Antibody Fv design against photosystem reaction center subunit H

Target, subunit H from Sphingomonas oleivorans (possibly a single domain of it): MPTDAPSAPPPSAPSHATKPTSRLVASDRVEGAAVYARDGHKLGTVRSFIIDRISGQIVFVVMSVGGFLGLGQKYHPLPWDMLAYDEFKDGYVINFDLDMLHGSPSYRPDDAPEFDEAYGQRIATYYMPSRKADY

Starting Fv: VH: EVQLVESGGGLVQPGKSLKLSCEASGFSFSLYSMHWVRQAPGRGLESVAYISSQGNEKKYADAVKGRFTVSRDNAKNLLFLQMNILKSEDTAMYYCARFFLETYYWGQGTMVTVSS VL: DIQMTQSPSSLPASLGDRVTINCQASQDIYGELNWYQQKPGKAPKLLIYYTDSLQDGVPSRFSGSGSGRDSSFTISSLESEDIGSYYCQQDKGKFVTFGPGTKLEIK

Modelled complex:
Amino acid sequence: MPTDAPSAPPPSAPSHATKPTSRLVASDRVEGAAVYARDGHKLGTVRSFIIDRISGQIVFVVMSVGGFLGLGQKYHPLPWDMLAYDEFKDGYVINFDLDMLHGSPSYRPDDAPEFDEAYGQRIATYYMPSRKADY
Amino acid sequence: EVQLVESGGGLVQPGKSLKLSCEASGFSFSLYSMHWVRQAPGRGLESVAYISSQGNEKKYADAVKGRFTVSRDNAKNLLFLQMNILKSEDTAMYYCARFFLETYYWGQGTMVTVSS
Amino acid sequence: DIQMTQSPSSLPASLGDRVTINCQASQDIYGELNWYQQKPGKAPKLLIYYTDSLQDGVPSRFSGSGSGRDSSFTISSLESEDIGSYYCQQDKGKFVTFGPGTKLEIK
Repeated sequence: MPTDAPSAPPPSAPSHATKPTSRLVASDRVEGAAVYARDGHKLGTVRSFIIDRISGQIVFVVMSVGGFLGLGQKYHPLPWDMLAYDEFKDGYVINFDLDMLHGSPSYRPDDAPEFDEAYGQRIATYYMPSRKADY
Repeated sequence: EVQLVESGGGLVQPGKSLKLSCEASGFSFSLYSMHWVRQAPGRGLESVAYISSQGNEKKYADAVKGRFTVSRDNAKNLLFLQMNILKSEDTAMYYCARFFLETYYWGQGTMVTVSS
Repeated sequence: DIQMTQSPSSLPASLGDRVTINCQASQDIYGELNWYQQKPGKAPKLLIYYTDSLQDGVPSRFSGSGSGRDSSFTISSLESEDIGSYYCQQDKGKFVTFGPGTKLEIK
């Protein structure tokens, strides 16, 4: 199998909505997908996306962690480009040091924040040390 | 199955040094931060040290700063606690622990007794 | 470091009693609060994580609640097997800290 990582953002894809490409995926294939540590341990599942309405880009993926009978779940918004698709697991692998999840911005389902620009910036700033510097 | 096994405890005199080891198995040790937690006889739990997965970030309880050093060997799945200038108040059961998300694993502990 | 306080330090109680243990952090911990039970000579056992979520295999008579800096742990009807020490733990920070503990005894 190819060793492609799904690190490239979708918005640079051509405007060929009627033709499939290897860089495109339907949202219902991503929602509910398992999220793994690099050792194969399941951490959680993809709950939803946070999409910039103006650009159409996925900015964050909300990972659901924990819970029992719908209780105790905790939501972690993660930058989309920090998950890598693994075709053998049919799921996503965390593409950053797991230590970053400890203390990251997170919330319970019943105490969800407004996903405004300030909250988005807080998440982006938290994960910035795990990213390449931009000029 | 996750297992954490501490060793290296014993009786030492004040001012001396001791090095504890913890052997990890059942998980990819190099992916996880690790902790040392101690408990003096009849007393509560006290975090001693934290070390990040790659060993590049370390944190210590105030009572042990400058005397204890946490380290790890990811190739051998070993966590260490170097304890220098030991004091009687360092007498405790020392636990190796992995705390990550919903999973909280503890070793059985190794006893350190500091007395003259 | 986030400092943890816990009360009471000792709790004598009778079988069947409802018991409550309180824990307070020095700052908001955003629900990152766990409860452990420890029997003499044993490693601590996790009962409740993330304020109010029961660990698998933990009886439903155990519960937790809290918000901000304050959390509480409750046993709805005390059983003899519940005797031991109880600790709250914050894991909001990378360096975790524990409450001083509550020794639960049959009076």

The site on the target has a hydrophobic patch made of strand residues L43 and V65 and helix residues L98 and L101. Around it lie acidic D39, D97 and D99, basic K74 and R108, and H102. At the start, the heavy chain covers the patch and reaches target D39 and D99, while the light chain meets target K74, R108 and H102.

All structures here are predicted, and every effect on binding is a computed judgment of the modelled interface, not a measurement. Each step mutates the parent, meaning the best design so far. Numbering is sequential along each chain, and binder residues are marked heavy or light.

Step 1 is light G31D, which is expected to enhance affinity. The glycine in CDR-L1 has no lasting contact with the target, whereas the aspartate forms salt bridges with target K74 and R108 and lies against R108, where light Y50 loses its packing. Adding negative charge beside these basic residues probably accounts for the gain. The mutation is carried forward.

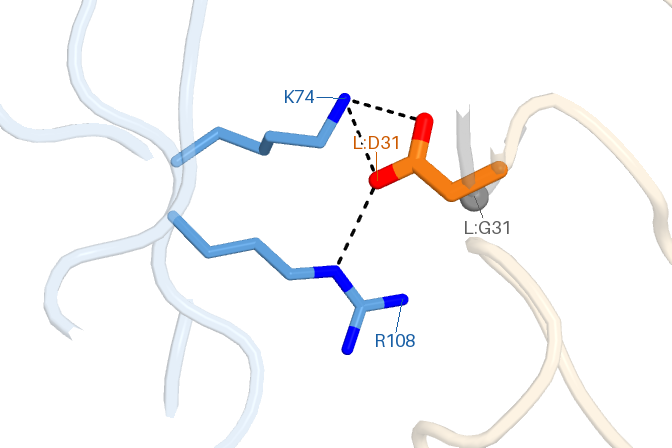
Light G31D beside target K74 and R108, with the old side chain in gray, the new one in orange and target residues in blue. Each close-up shows one of several predicted models, with close polar atoms joined by dashes; some don't hold up in repeat predictions, and the text doesn't count them.

Step 2 is heavy F100L, and predicted binding is greatly reduced. The CDR-H3 phenylalanine rests on target L43, L98 and L101. With leucine, no reliable complex is predicted, so there are no new contacts to compare. In this parent, the smaller side chain may fill the patch too poorly to hold the loop in place. The parent stays.

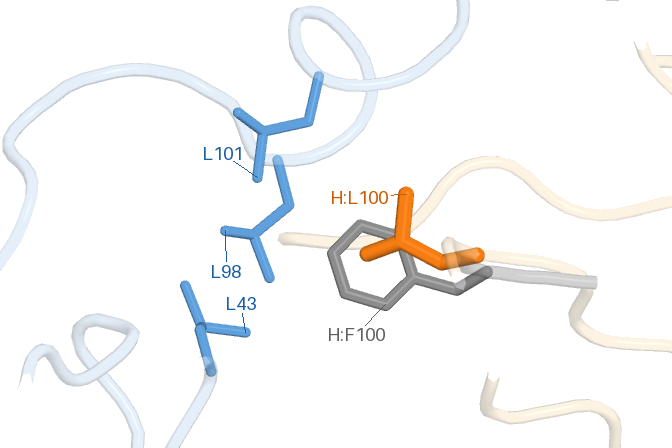
Heavy F100L with target L43, L98 and L101.

Step 3, heavy F27V, is expected to reduce affinity and is dropped. The CDR-H1 phenylalanine has no steady hold on the target, and valine only grazes target D39. Contacts shift elsewhere: heavy L31 trades target R38 for L98, heavy L101 and light Y49 gain contacts, and light D31 stops packing on target R108. The ring may support the shape of the loop from within.

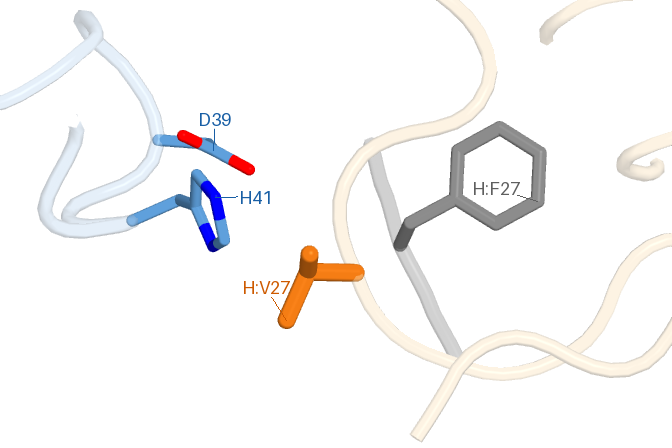
Heavy F27V near target D39 and H41.

Step 4 is heavy F100I, for which predicted binding falls sharply. The phenylalanine's contacts with target L43, L98 and L101 again give way to an uncertain complex. Isoleucine is hydrophobic but branches close to the backbone, and hydrophobicity alone seems insufficient here. The parent is unchanged.

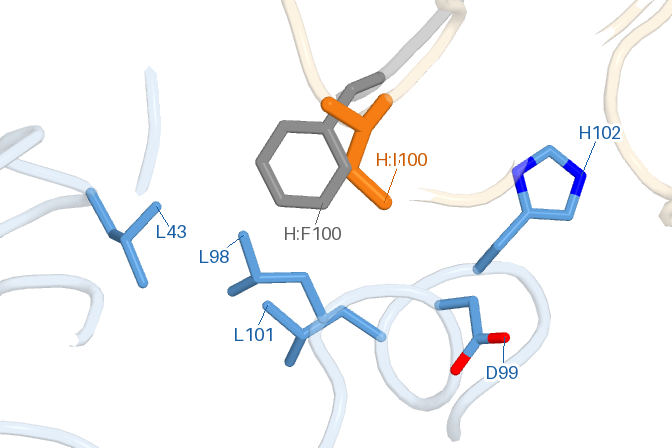
Heavy F100I with target L43, L98, D99, L101 and H102.

Step 5 is heavy S33L, and predicted binding is improved. The serine's backbone hydrogen bond to target D99 survives, and the leucine adds packing against target H102. Heavy F100 now reaches H102 as well, while light D91 and G93 lose their backbone hydrogen bonds to it. Nonpolar cover for the histidine ring appears to outweigh those bonds. This design becomes the parent.

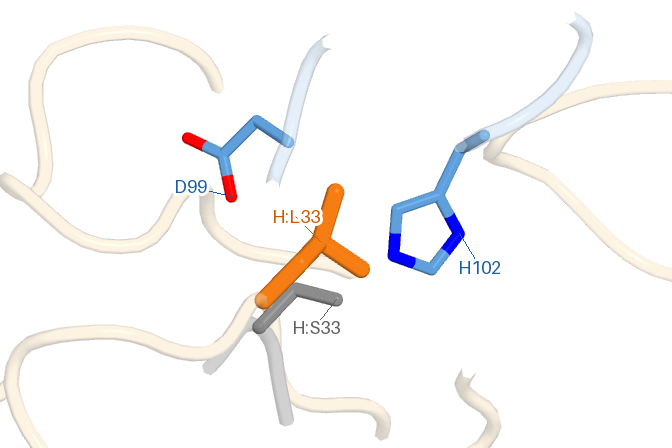
Heavy S33L with target D99 and H102.

Step 6, heavy F99I/light Y50L, is expected to reduce affinity greatly. Heavy F99 only brushes target H102, and the isoleucine makes a backbone hydrogen bond to it. Light L50 keeps the tyrosine's packing on target K74 and backbone bond to R108, and also meets G72. These contacts do not explain the loss, and either mutation could be responsible. Neither is kept.

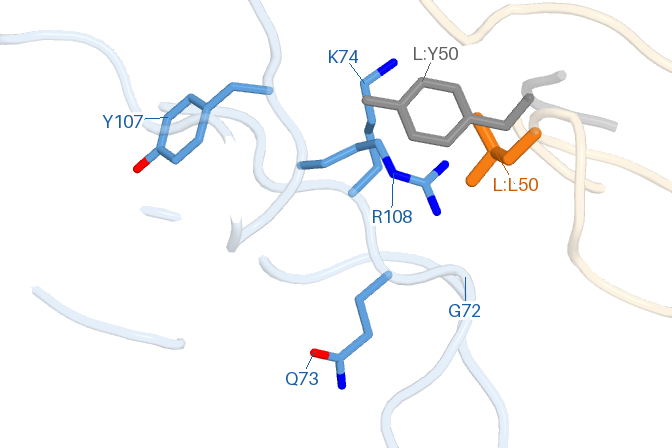
Light Y50L with target G72, Q73, K74, Y107 and R108.

Step 7 is heavy Q54K/T103D, which improves predicted binding. In CDR-H2, a glutamine that skims target D99 becomes a lysine that skims D97. In CDR-H3, a threonine with no stable contact becomes an aspartate just within reach of target H41. A positive charge near target aspartates is plausibly helpful, but the contacts are faint and the mutations cannot be credited separately. Both go forward.

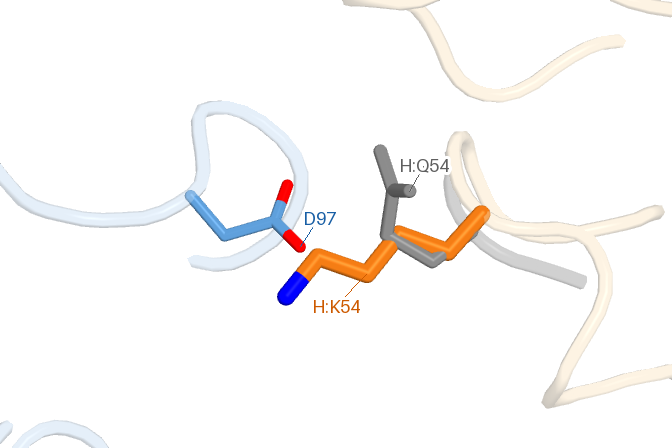
Heavy Q54K near target D97.

Step 8 is heavy S53D, and predicted binding is much reduced. The CDR-H2 serine hydrogen bonds to target D97 and D99, with a backbone bond to D99 as well. The aspartate variant has no dependable bound model. Replacing a hydroxyl donor with a carboxylate beside other carboxylates probably swaps hydrogen bonds for repulsion. The serine stays.

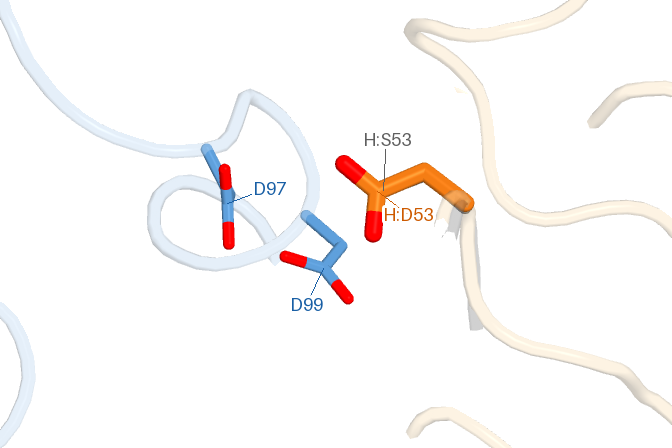
Heavy S53D with target D97 and D99.

Step 9, light S53D, is expected to reduce affinity by a large margin. This CDR-L2 serine lightly touches target G72 and R108. The aspartate forms a salt bridge with R108, and heavy K54 and F99 gain contacts elsewhere, so the contacts give no clear reason for the result. One possibility is that light D31 and D52 already serve this arginine and another acid crowds them. The mutation is dropped.

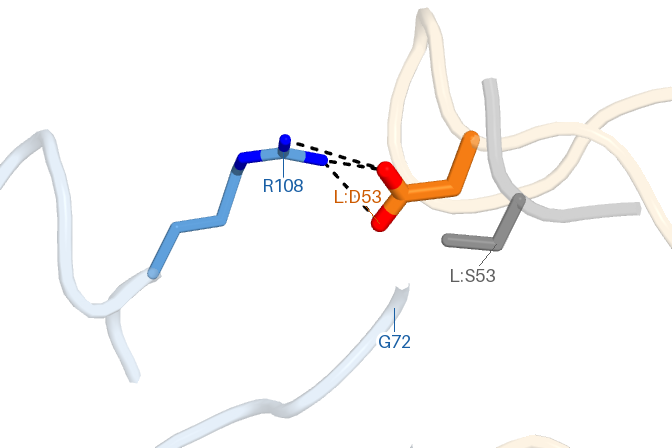
Light S53D with target G72 and R108.

Step 10 is heavy L31N/L33F, and predicted binding drops steeply. In the parent, heavy L31 lies against target D39, and heavy L33 against D99 and H102. The variant cannot be placed on the target with confidence. Asparagine gives up nonpolar surface and phenylalanine may be too bulky, but the effects are not separated. Both leucines remain.

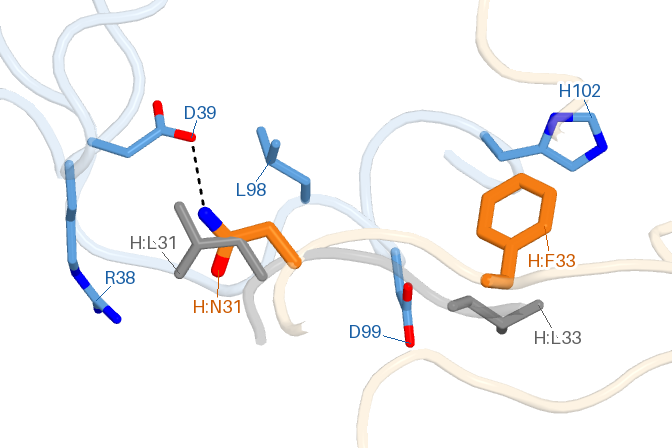
Heavy L31N/L33F with target R38, D39, L98, D99 and H102.

Step 11, heavy Y32N/L101I, also greatly reduces predicted binding. Heavy Y32 packs against target L98 and heavy L101 against target V65, and no trustworthy arrangement emerges once they are replaced. Removing the ring, moving the leucine's branch point, or both may spoil the fit to the hydrophobic patch. The parent stands.

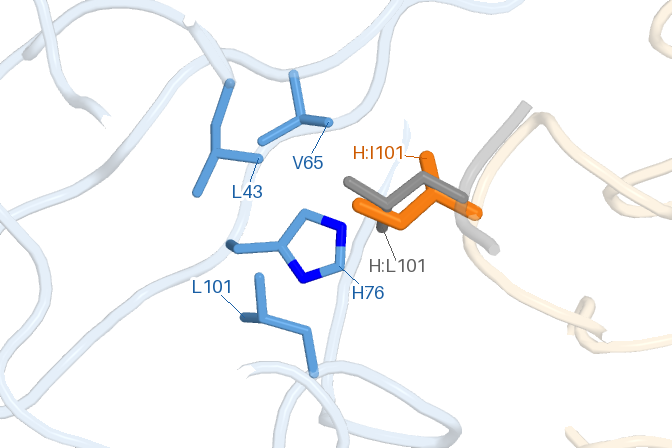
Heavy L101I with target L43, V65, H76 and L101.

Step 12 is heavy S52A/light E32I, and predicted binding is essentially unchanged. Alanine, like serine, only grazes target D99, while isoleucine gives up the glutamate's salt bridge to target K74. Heavy Y32 takes over from heavy S28 in hydrogen bonding to target D39, and heavy D103 bonds to target H41. The lost bridge may be dispensable or offset by these shifts. The pair is not adopted.

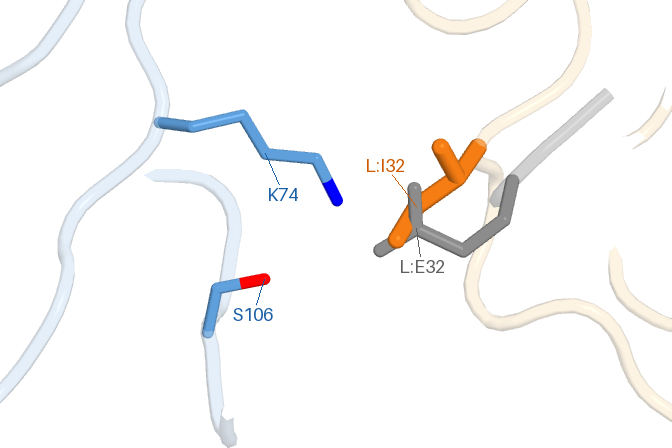
Light E32I with target K74 and S106.

Step 13, heavy F100Y/light Y50L, is expected to weaken affinity severely. Heavy F100 sits against target L43, L98, L101 and H102, and light Y50 against target K74 and R108. The variant has no reliable bound structure. A hydroxyl may be unwelcome among the leucines, but light Y50L also featured in the large loss of step 6 and could be the cause. Neither is retained.

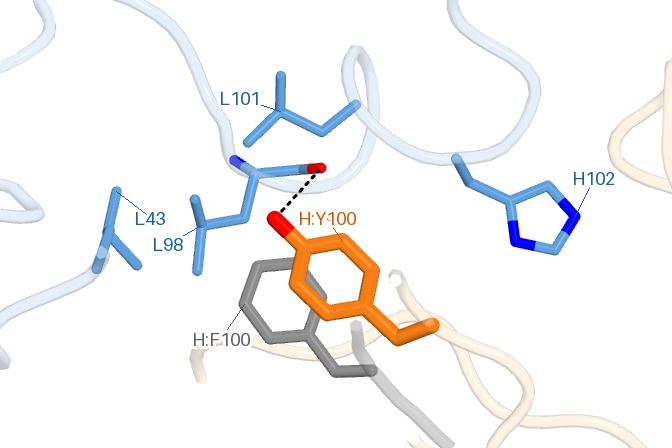
Heavy F100Y with target L43, L98, L101 and H102.

Step 14 is light D31S/E32G, which leaves predicted binding about the same. The salt bridges from these positions to target K74 and R108 disappear: serine just reaches R108, and glycine has no lasting contact. Heavy Y32 again replaces heavy S28 at target D39, and heavy D103 bonds to target H41. Despite step 1, this parent seems not to depend on the CDR-L1 acids, perhaps because the heavy chain compensates. The parent keeps them.

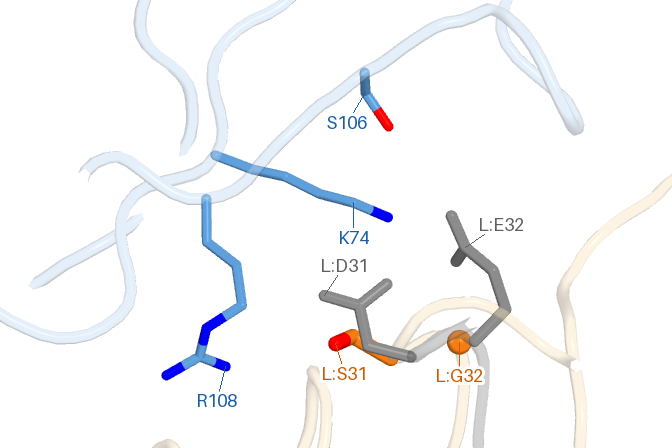
Light D31S/E32G with target K74, S106 and R108.

Step 15 is light K94T, and predicted binding is greatly reduced. Both side chains at this CDR-L3 position pack against target H102, but with threonine, heavy L33 and F100 lose their packing on it. Light G93 regains its backbone bond to H102, largely reversing the exchange in step 5, and new heavy-chain hydrogen bonds to target D39 and H41 do not make up the difference. The long lysine may help seat the histidine against the heavy chain. It stays.

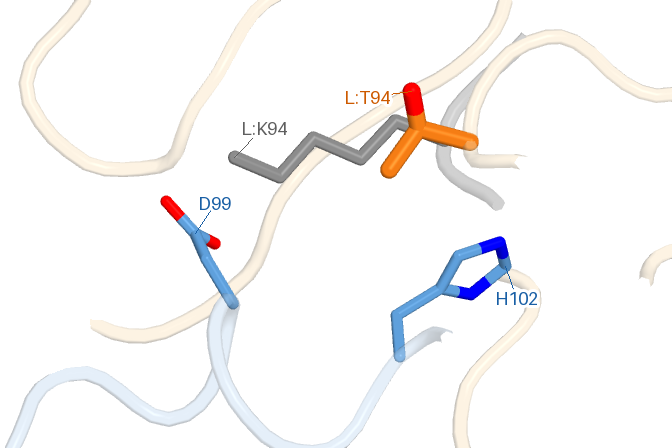
Light K94T with target D99 and H102.

Step 16, heavy E102I/light K92L, is expected to enhance affinity. The CDR-H3 glutamate touches only target G66, whereas isoleucine covers V65 too. Light position 92 remains in faint contact with target G103. Heavy L101 gains packing on target L101, and heavy Y32 takes over the hydrogen bond to target D39. Extending nonpolar cover over the patch is a likely explanation, though neither mutation is tested alone. Both enter the parent.

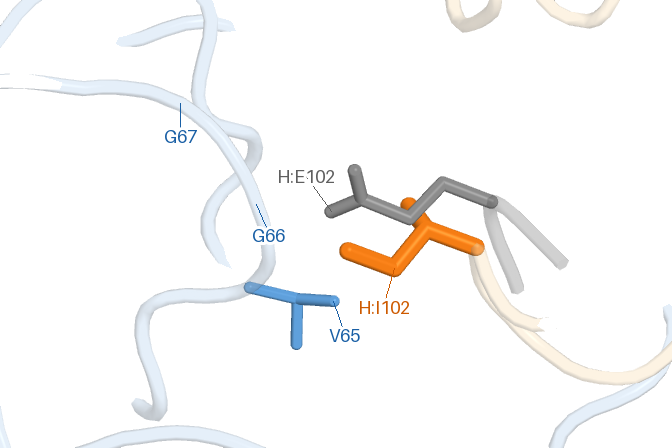
Heavy E102I with target V65, G66 and G67.

Step 17 is heavy F29L/F100L, and predicted binding is improved. Heavy position 29 makes no steady target contact before or after. Heavy L100 keeps the phenylalanine's contacts with target L98, L101 and H102 but not L43, which heavy L101 covers. The same F100L mutation caused a large predicted loss in step 2, so its effect depends on context. Heavy L33 and I102 may now supply enough surrounding packing, or F29L may help indirectly. Both mutations are kept.

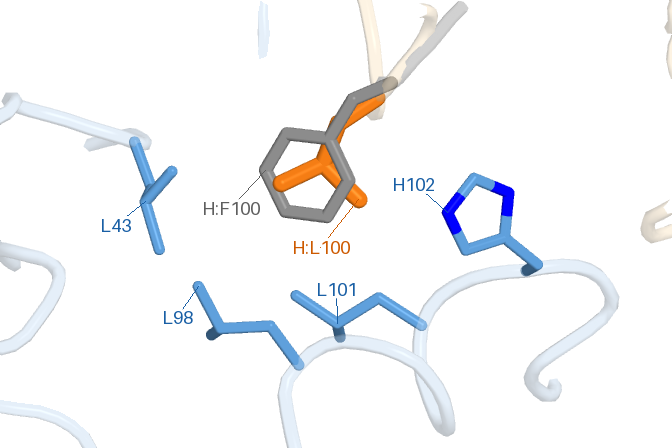
Heavy F100L with target L43, L98, L101 and H102.

This design is the best overall, with a confidently modelled interface and predicted binding far better than at the start. It carries heavy F29L/S33L/Q54K/F100L/E102I/T103D and light G31D/K92L.

Final Fv: VH: EVQLVESGGGLVQPGKSLKLSCEASGFSLSLYLMHWVRQAPGRGLESVAYISSKGNEKKYADAVKGRFTVSRDNAKNLLFLQMNILKSEDTAMYYCARFLLIDYYWGQGTMVTVSS VL: DIQMTQSPSSLPASLGDRVTINCQASQDIYDELNWYQQKPGKAPKLLIYYTDSLQDGVPSRFSGSGSGRDSSFTISSLESEDIGSYYCQQDLGKFVTFGPGTKLEIK

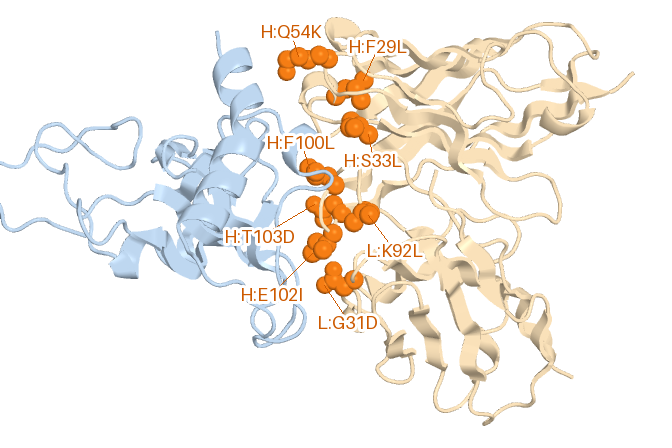
The final complex, with the target in pale blue, the binder in pale orange and side chains that differ from the start as orange spheres.

The predictions favor a well-fitted nonpolar CDR-H3 over target L43, V65, L98 and L101, supplied by heavy L100, L101 and I102, with heavy Y32 bridging target L98 and D39. Heavy position 100 is sensitive: phenylalanine serves in the earlier parents, and leucine only alongside later mutations. Target H102 is best enclosed by heavy L33, heavy position 100 and light K94. Target D97 and D99 suit a small hydrogen bond donor at heavy 53, and heavy K54 forms a salt bridge with D97 in the final model. Light D31, E32 and D52 complement target K74 and R108, although the first two can be replaced with little predicted cost in a later parent.

The predictions disfavor aspartate at position 53 of either chain, valine at heavy 27, isoleucine at heavy 100 and threonine at light 94. Replacing heavy L31, Y32, L33, F99 or L101, or light Y50, also looks risky, with the caveat that those losses come from paired mutations.